The target was the precursor form of the neurotrophic factor BDNF from Gallus gallus.

Target sequence (residues cited without a prefix): HSDPARRGELSVCDSTSEWVTAAEKKTAVDMSGATVTVLEKVPVPKGQLKQYFYETKCNPKGYTKEGCRGIDKRHWNSQCRTTQSYVRALTMDNKKRVGWRFIRIDTSCVCTLTIKRGR

Starting antibody Fv (heavy chain H: and light chain L:, each numbered sequentially): VH: QVQLVQSGAEVKKPGSSVKVSCKASGYTFSNYLISWVRQAPGQGLEWMGRIMIYFDNTNYAQKFQGRVTITADKSTSTAYMELSSLRSEDTAVYYCARGALYLVFGDTVDYWGQGTTVTVSS VL: QSVLTQPPSASGTPGQRVTISCSGSSSISDYTLFNWYQQLPGTAPKLLIYDNNKRPRGVPDRFSGSKSGTSASLAISGLQSEDEADYYCAAWDFNNETEVFGGGIKLTVL

Here is the predicted structure of the unmutated complex.
């Protein structure tokens, strides 16, 4: 009986999370809206580390076309939407300059509501 | 022990060039950046540029673009800064400084050379 | 037109807590991380604070840094005579891809 959903906690949007390497990501959008190349390796005192990112997005296979769960569809349009946040990454810009930049990654899946007009 | 030792003071005429060296020891030179910062007499610090040695990649302040060249020689663990077309306002103490890429964001430097005085006079 | 602005001087007495400031222009974002450097008379600068509030090894915990929006502050508690120095804030300017220093603040210990 101790299924979390049966305890009255039901997600309004389904999401998936995964670790994504720089090699899989290849490019990203920085704070200025520019496309940058995400570098695979970061030098450290005695070697190098790979860059990877923990991304969370809406699950395209796990929700219906009818929007968010638990919403009165007669009064609201609803949509589960992936949202983004900035994280630090070692990148290369279009002028071939290497540097740490903030890049957008998928970090959540949230429900967006709009009220239906009184028609 | 991390150490950065710079070349000696220089007196230069306007229009000439200067090349300052920065010999690094006590760490894995190629895995760090070297930044160059100058300080005119009685004034504050001014960033000139940097080299990320692992990538052989430089970035210069716009003010110095076209006049400054920053290089590194991995075999001697030595970085160089060359400033051309010298003017009297280039009179300053020139510092090299080391930064770790993995612990810092932007251009944070943790160890500094002793400085090299460059005097430009006619 | 400075990207980072500091008052030119500050003073305090031994044992006092002093706070020195660094104001960022509109080119400084909420994501900017500030560094602080100490320069004792006649010497090269020394890293004091990085990433807004982190201390490198060997820096006493009486030095602390903080950030509010696009501005940064350095606090020195238990002020000592050897703290008399110039203090510079620094930050990466993401628009120009350069490190920028504030004009520096001379701290006098009376």
């Amino acid at each position: 009986h101790s299924d979390p959903a049966r305890r009255g906690e039901l997600s309004v949007c389904d999401s998936t999370s995964e670790w994504v390497t720089a090699a899989e990501k290849k490019t990203a959008v920085d704070m200025s809206g520019a496309t940058v190349t995400v570098l695979e390796k970061v030098p450290v005192p005695k070697g190098q580390l790979k860059q990877y990112f923990y991304e969370t997005k809406c699950n395209p296979k796990g929700y219906t076309k009818e929007g968010c769960r638990g919403i009165d569809k007669r009064h609201w349009n609803s949509q589960c939407r992936t949202t983004q946040s900035y994280v630090r990454a070692l990148t290369m810009d279009n002028k071939k300059r290497v540097g740490w930049r903030f890049i957008r990654i998928d970090t959540s899946c949230v429900c967006t509501l709009t009220i239906k007009r009184g028609r | 022990q991390v150490q950065l030792v710079q070349s000696g003071a220089e007196v230069k005429k306007p229009g000439s060039s200067v090349k300052v060296s920065c010999k690094a020891s006590g760490y894995t030179f190629s895995n760090y950046l070297i930044s160059w910062v100058r300080q005119a007499p009685g004034q504050g610090l001014e960033w000139m540029g940097r080299i990320m040695i692992y990538f052989d990649n430089t970035n210069y302040a716009q003010k110095f673009q076209g006049r400054v060249t920053i290089t590194a020689d991995k075999s001697t663990s030595t970085a160089y800064m060359e400033l051309s077309s010298l003017r009297s306002e280039d009179t300053a103490v020139y510092y090299c400084a080391r930064g770790a890429l993995y612990l810092v964001f932007g251009d944070t430097v943790d160890y500094w050379g002793q400085g090299t005085t460059v005097t430009v006079s006619s | 037109q400075s990207v980072l602005t500091q008052p030119p001087s500050a003073s305090g007495t031994p044992g006092q807590r002093v706070t020195i400031s660094c104001s960022g222009s509109s080119s400084i974002s909420d994501y900017t991380l500030f560094n602080w450097y100490q320069q004792l008379p006649g010497t090269a600068p020394k890293l004091l604070i990085y990433d807004n509030n982190k201390r490198p090894r060997g820096v006493p915990d009486r030095f602390s840094g903080s950030k509010s929006g696009t501005s940064a502050s350095l606090a020195i508690s238990g002020l000592q005579s050897e703290d008399e120095a110039d203090y510079y804030c620094a930050a990466w300017d993401f628009n120009n891809e350069t490190e920028v220093f504030g004009g520096g603040i001379k701290l006098t210990v009376l």

All structures were modelled, so every effect on binding is a prediction rather than a measurement.

## Candidate 1

The substitution H:N57→M in the starting design caused a steep fall in predicted affinity. In CDR-H2, the asparagine had rested against V98 and hydrogen-bonded to the backbone of K96 and V98. Methionine lacks the amide for such bonds, which probably explained the loss, although the variant could not be placed reliably on the target. The starting design remained the parent.

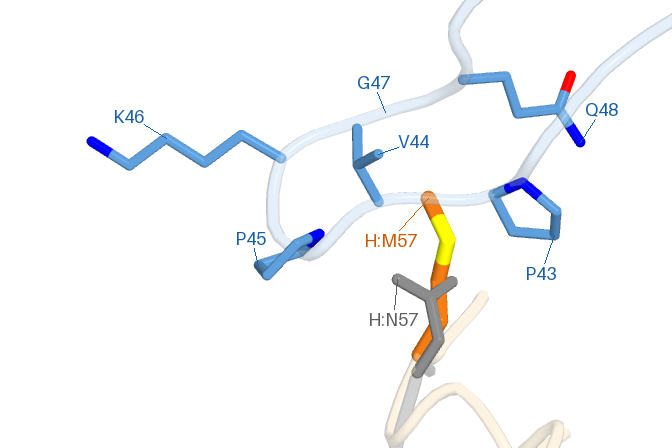
H:N57→M near P43 to Q48, with the parent overlaid on the new pose (old side chain gray, new orange, target residues blue). The close-ups each come from a single predicted structure, whose polar contacts are dashed; the description keeps to bonds found in a majority of the models.

## Candidate 2

With L:Y31→L, predicted affinity was essentially unchanged. Leucine preserved the contacts of this CDR-L1 position with M31 and F102 and also reached Y86, suggesting that the hydrophobic patch did not require an aromatic partner. The parent was retained.

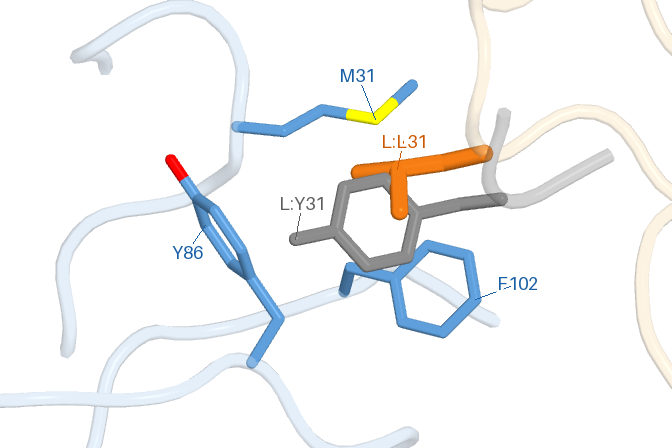
L:Y31→L beside M31, Y86 and F102.

## Candidate 3

Combining H:L101→I/L:Y31→L/L:E97→N raised predicted affinity, and this candidate became the parent. H:I101 kept the contact with P43 and the backbone hydrogen bond to W100, while L:L31 still lay against M31 and F102. In CDR-L3, L:N97 stayed against R97, giving up the glutamate's salt bridge with R101 but removing a negative charge from beside D93. Relief of that repulsion or a better fit of isoleucine may have helped, but the effects could not be separated.

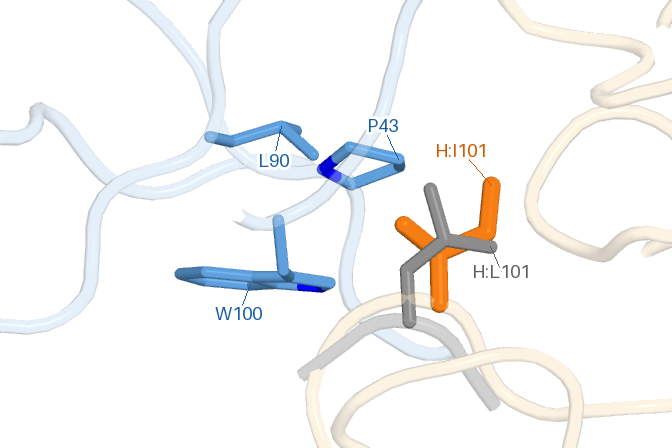
H:L101→I with P43, L90 and W100.

## Candidate 4

After H:M52→I/H:F55→Y/H:V104→G, predicted affinity rose, and all three substitutions were carried forward. H:I52 met V98 as the methionine had. H:Y55 retained L39 and V98 as neighbours, lost P43 and L90, and gained a hydrogen bond to the K41 backbone, which a phenylalanine side chain cannot make. With glycine at H:104, the backbone hydrogen bond moved from W100 to R88. Either new bond could have contributed.

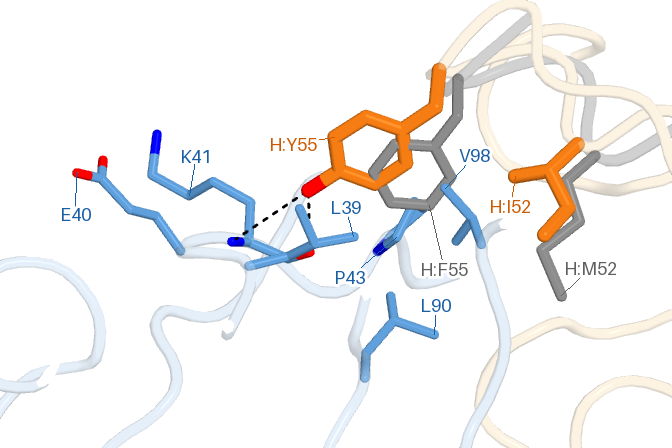
H:M52→I/H:F55→Y among L39, K41, P43, L90 and V98.

## Candidate 5

H:F105→L brought a rise in predicted affinity and supplied the next parent. The phenylalanine in CDR-H3 had touched R88, W100 and F102, whereas leucine touched only R88 and F102. A smaller, more flexible hydrophobic side chain may have fitted this surface more comfortably, though the contacts alone did not explain the gain.

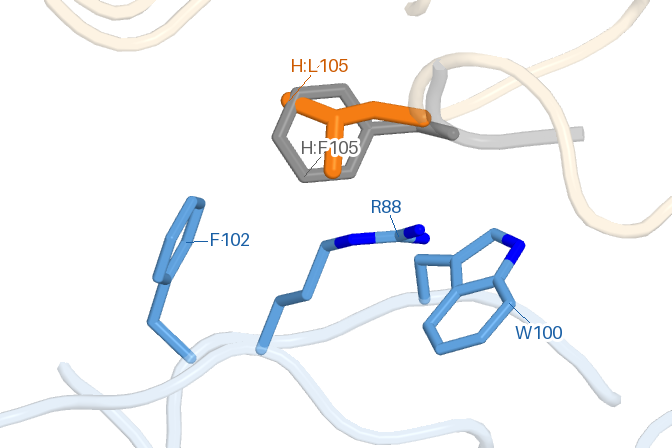
H:F105→L against R88, W100 and F102.

## Candidate 6

With H:N31→E/H:N57→W/H:Y102→I, predicted affinity fell sharply, and the set was discarded. H:E31 lay against P45 without the asparagine's hydrogen bond to the V44 backbone. H:W57 covered L39, M92 and V98 but lost the bonds to the K96 and V98 backbone. H:I102 contacted V42 and V44, leaving P45 and its backbone bond to R88. The whole pose also shifted. As in candidate 1, hydrophobic bulk seemed a poor replacement for H:N57, although the other substitutions may have shared responsibility.

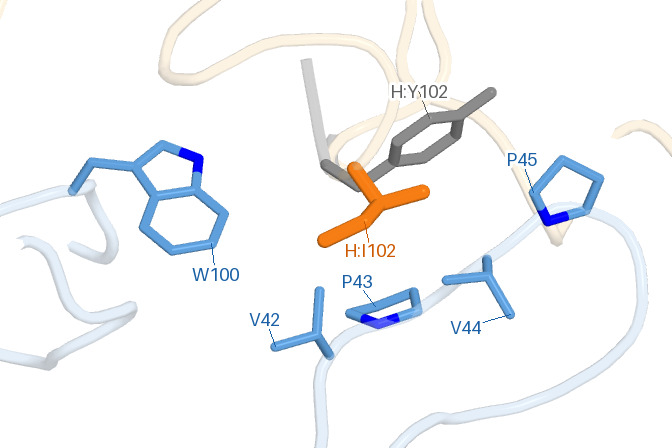
H:Y102→I near V42, V44, P45 and W100.

## Candidate 7

L:N97→A lowered predicted affinity and was not kept. Alanine still touched R97 but could not reproduce the hydrogen bond that asparagine made to R101 in the parent. Elsewhere, the bond from H:Y102 to R88 disappeared, and H:N59 gained one to the V98 backbone. The result suggested that R101 favored a polar partner.

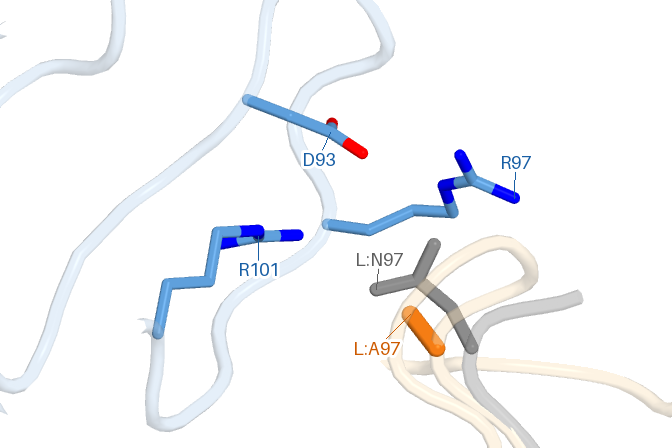
L:N97→A beside D93, R97 and R101.

## Candidate 8

The set H:N31→D/H:Y54→P/H:G104→A produced a large fall in predicted affinity, leaving the parent in place. H:D31 lost the bond to the V44 backbone and only grazed the stretch from P43 to K46. Where H:Y54 had spanned K41, P43 and Q48, proline reached only P43. H:A104 no longer bonded to R88. With all three heavy-chain loops affected, no single cause could be assigned.

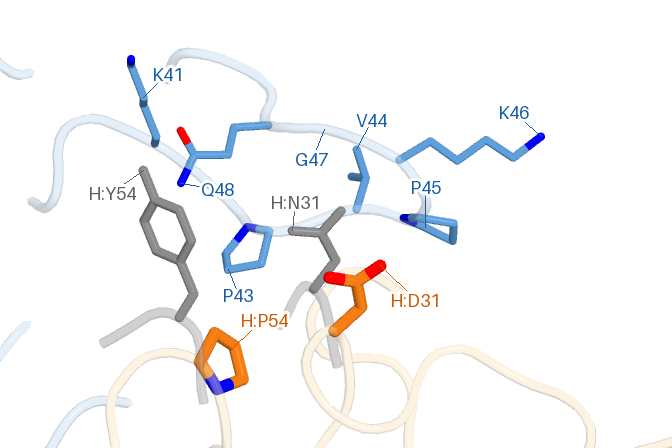
H:N31→D/H:Y54→P along K41 and P43 to Q48.

## Candidate 9

For H:L105→V, predicted affinity fell slightly, so leucine stayed. Valine kept the contacts with R88 and F102 and, like the earlier phenylalanine, also touched W100. Since both ranked below leucine, side-chain shape appeared to matter more here than reaching additional residues.

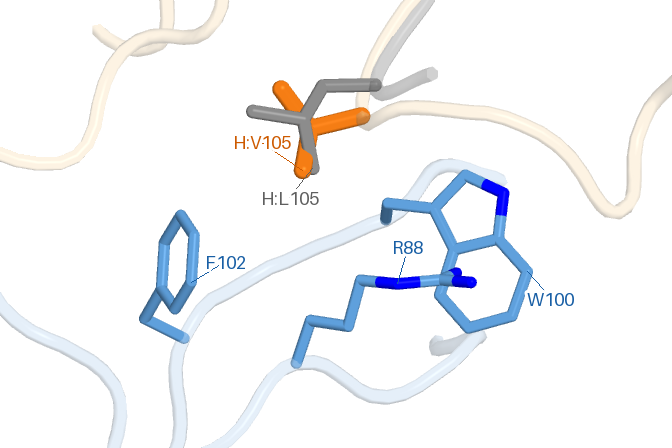
H:L105→V with R88, W100 and F102.

## Candidate 10

H:Y102→L left predicted affinity about level and was not adopted. Leucine exchanged the tyrosine's contacts with V44 and P45 for one with W100, while the backbone hydrogen bond to R88 persisted. One hydrophobic contact apparently compensated for the others.

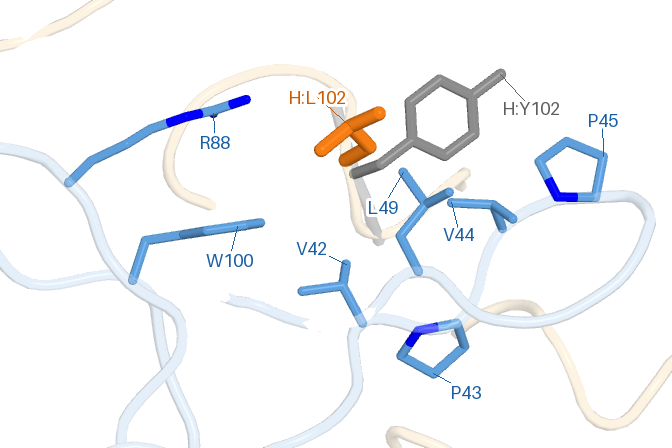
H:Y102→L among V44, P45, R88 and W100.

## Candidate 11

When H:Y54→I/H:Y55→F/H:Y102→G was introduced, predicted affinity fell far below that of the parent, which was retained. H:I54 kept P43 and Q48 but lost K41. H:F55 contacted L39, P43 and V98 but lacked the hydroxyl to bond with the K41 backbone. H:G102 merely brushed W100, and both it and H:G104 lost their bonds to R88. Glycine may have loosened CDR-H3 where leucine had not, but it was not tested alone.

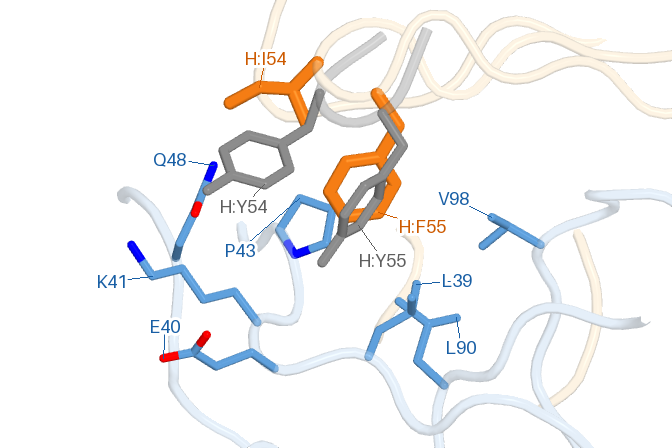
H:Y54→I/H:Y55→F near L39, K41, P43, Q48 and V98.

## Candidate 12

The reversion L:N97→E made no appreciable difference to predicted affinity, and asparagine was kept. Glutamate restored the salt bridge with R101 but again approached the like charge of D93, so attraction and repulsion may have offset each other. The backbone bonds from H:Y102 and H:G104 to R88 were also lost without a net penalty. Together with candidate 2, this pointed indirectly to H:L101→I as the useful substitution in candidate 3, although the backgrounds differed.

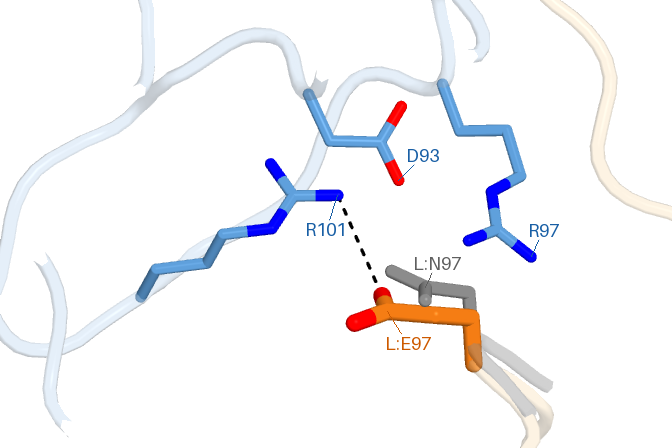
L:N97→E with D93, R97 and R101.

## Candidate 13

On its own, H:G104→A caused predicted affinity to fall, and glycine remained. The alanine backbone bonded to W100 instead of R88, as that of the original valine had. The bonds from H:Y102 to R88 and from L:N97 to R101 vanished too. Even a methyl group seemed to disfavor a loop conformation open to glycine, though candidate 12 indicated that the R88 bonds were not the whole explanation.

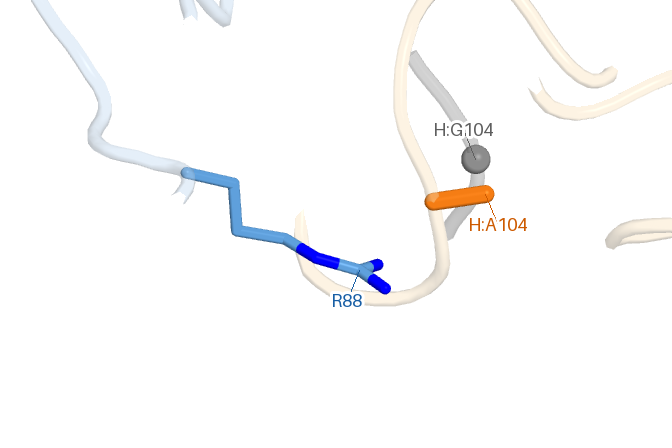
H:G104→A beside R88.

## Candidate 14

H:Y32→V/H:I101→Y/H:Y102→L reduced predicted affinity and was set aside. H:V32 lost the tyrosine's contact with P45 and found no stable replacement. H:Y101 spread over V42, P43 and W100 but lost the backbone bond to W100, while H:L102 touched P45 without bonding to R88. Because H:Y102→L had been neutral alone, the cost probably arose from the other substitutions or from the combination.

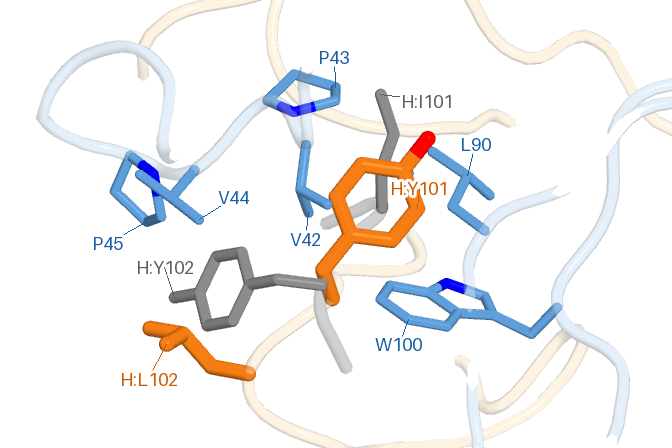
H:I101→Y/H:Y102→L near V42 to P45, L90 and W100.

## Candidate 15

With H:Y54→I/H:L105→V/L:L31→F, predicted affinity fell, and the parent stood. H:I54 reached only Q48, losing K41 and P43, and H:V105 touched F102 but not R88. L:F31 added Y86 to the contacts with M31 and F102. As H:L105→V alone had cost little, reduced coverage at H:54 was a plausible further cause, although not an isolated one.

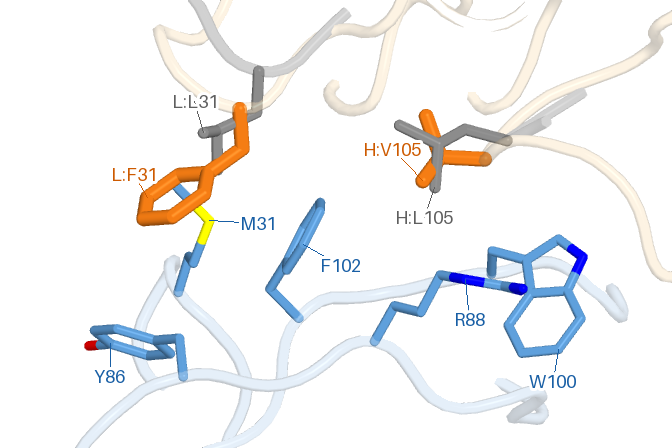
H:L105→V/L:L31→F among M31, Y86, R88, W100 and F102.

## The preferred design and its interface

Candidate 5 was the best design overall, with predicted affinity far above that of the start and a confidently modelled interface. It carried H:M52→I/H:F55→Y/H:L101→I/H:V104→G/H:F105→L/L:Y31→L/L:E97→N.

Final sequence: VH: QVQLVQSGAEVKKPGSSVKVSCKASGYTFSNYLISWVRQAPGQGLEWMGRIIIYYDNTNYAQKFQGRVTITADKSTSTAYMELSSLRSEDTAVYYCARGAIYLGLGDTVDYWGQGTTVTVSS VL: QSVLTQPPSASGTPGQRVTISCSGSSSISDLTLFNWYQQLPGTAPKLLIYDNNKRPRGVPDRFSGSKSGTSASLAISGLQSEDEADYYCAAWDFNNNTEVFGGGIKLTVL

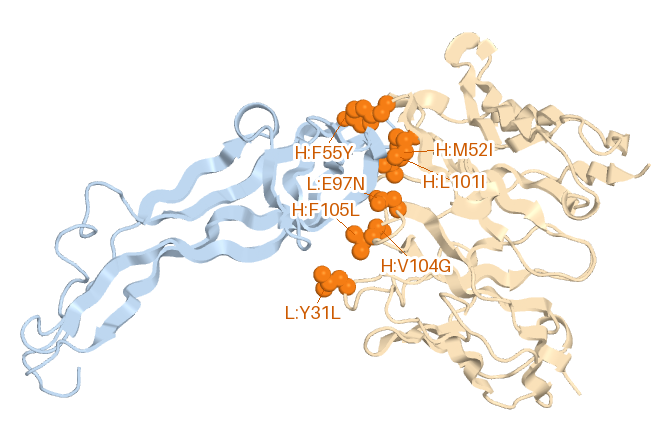
The final complex, with the target pale blue, the binder pale orange and side chains differing from the start as orange spheres.

The predictions favored a binder that combined hydrogen bonds to the target backbone with well-fitted hydrophobic side chains. Around V98, the interface rested on H:R50, H:I52 and especially the small amide of H:N57. The stretch from L39 to Q48 was held by H:N31, tyrosines at H:32, H:54 and H:55, and isoleucine at H:101, although these preferences came only from combined substitutions.

Near R88, W100 and F102, the models preferred glycine at H:104 and leucine at H:105, while accepting tyrosine or leucine at H:102 and L:31. Opposite R101, they favored a hydrogen-bond acceptor at L:97, either asparagine or glutamate. They argued against hydrophobic replacements for H:N57, a side chain at H:104, phenylalanine at H:105, alanine at L:97 and, less certainly, removal of the aromatic ring at H:54.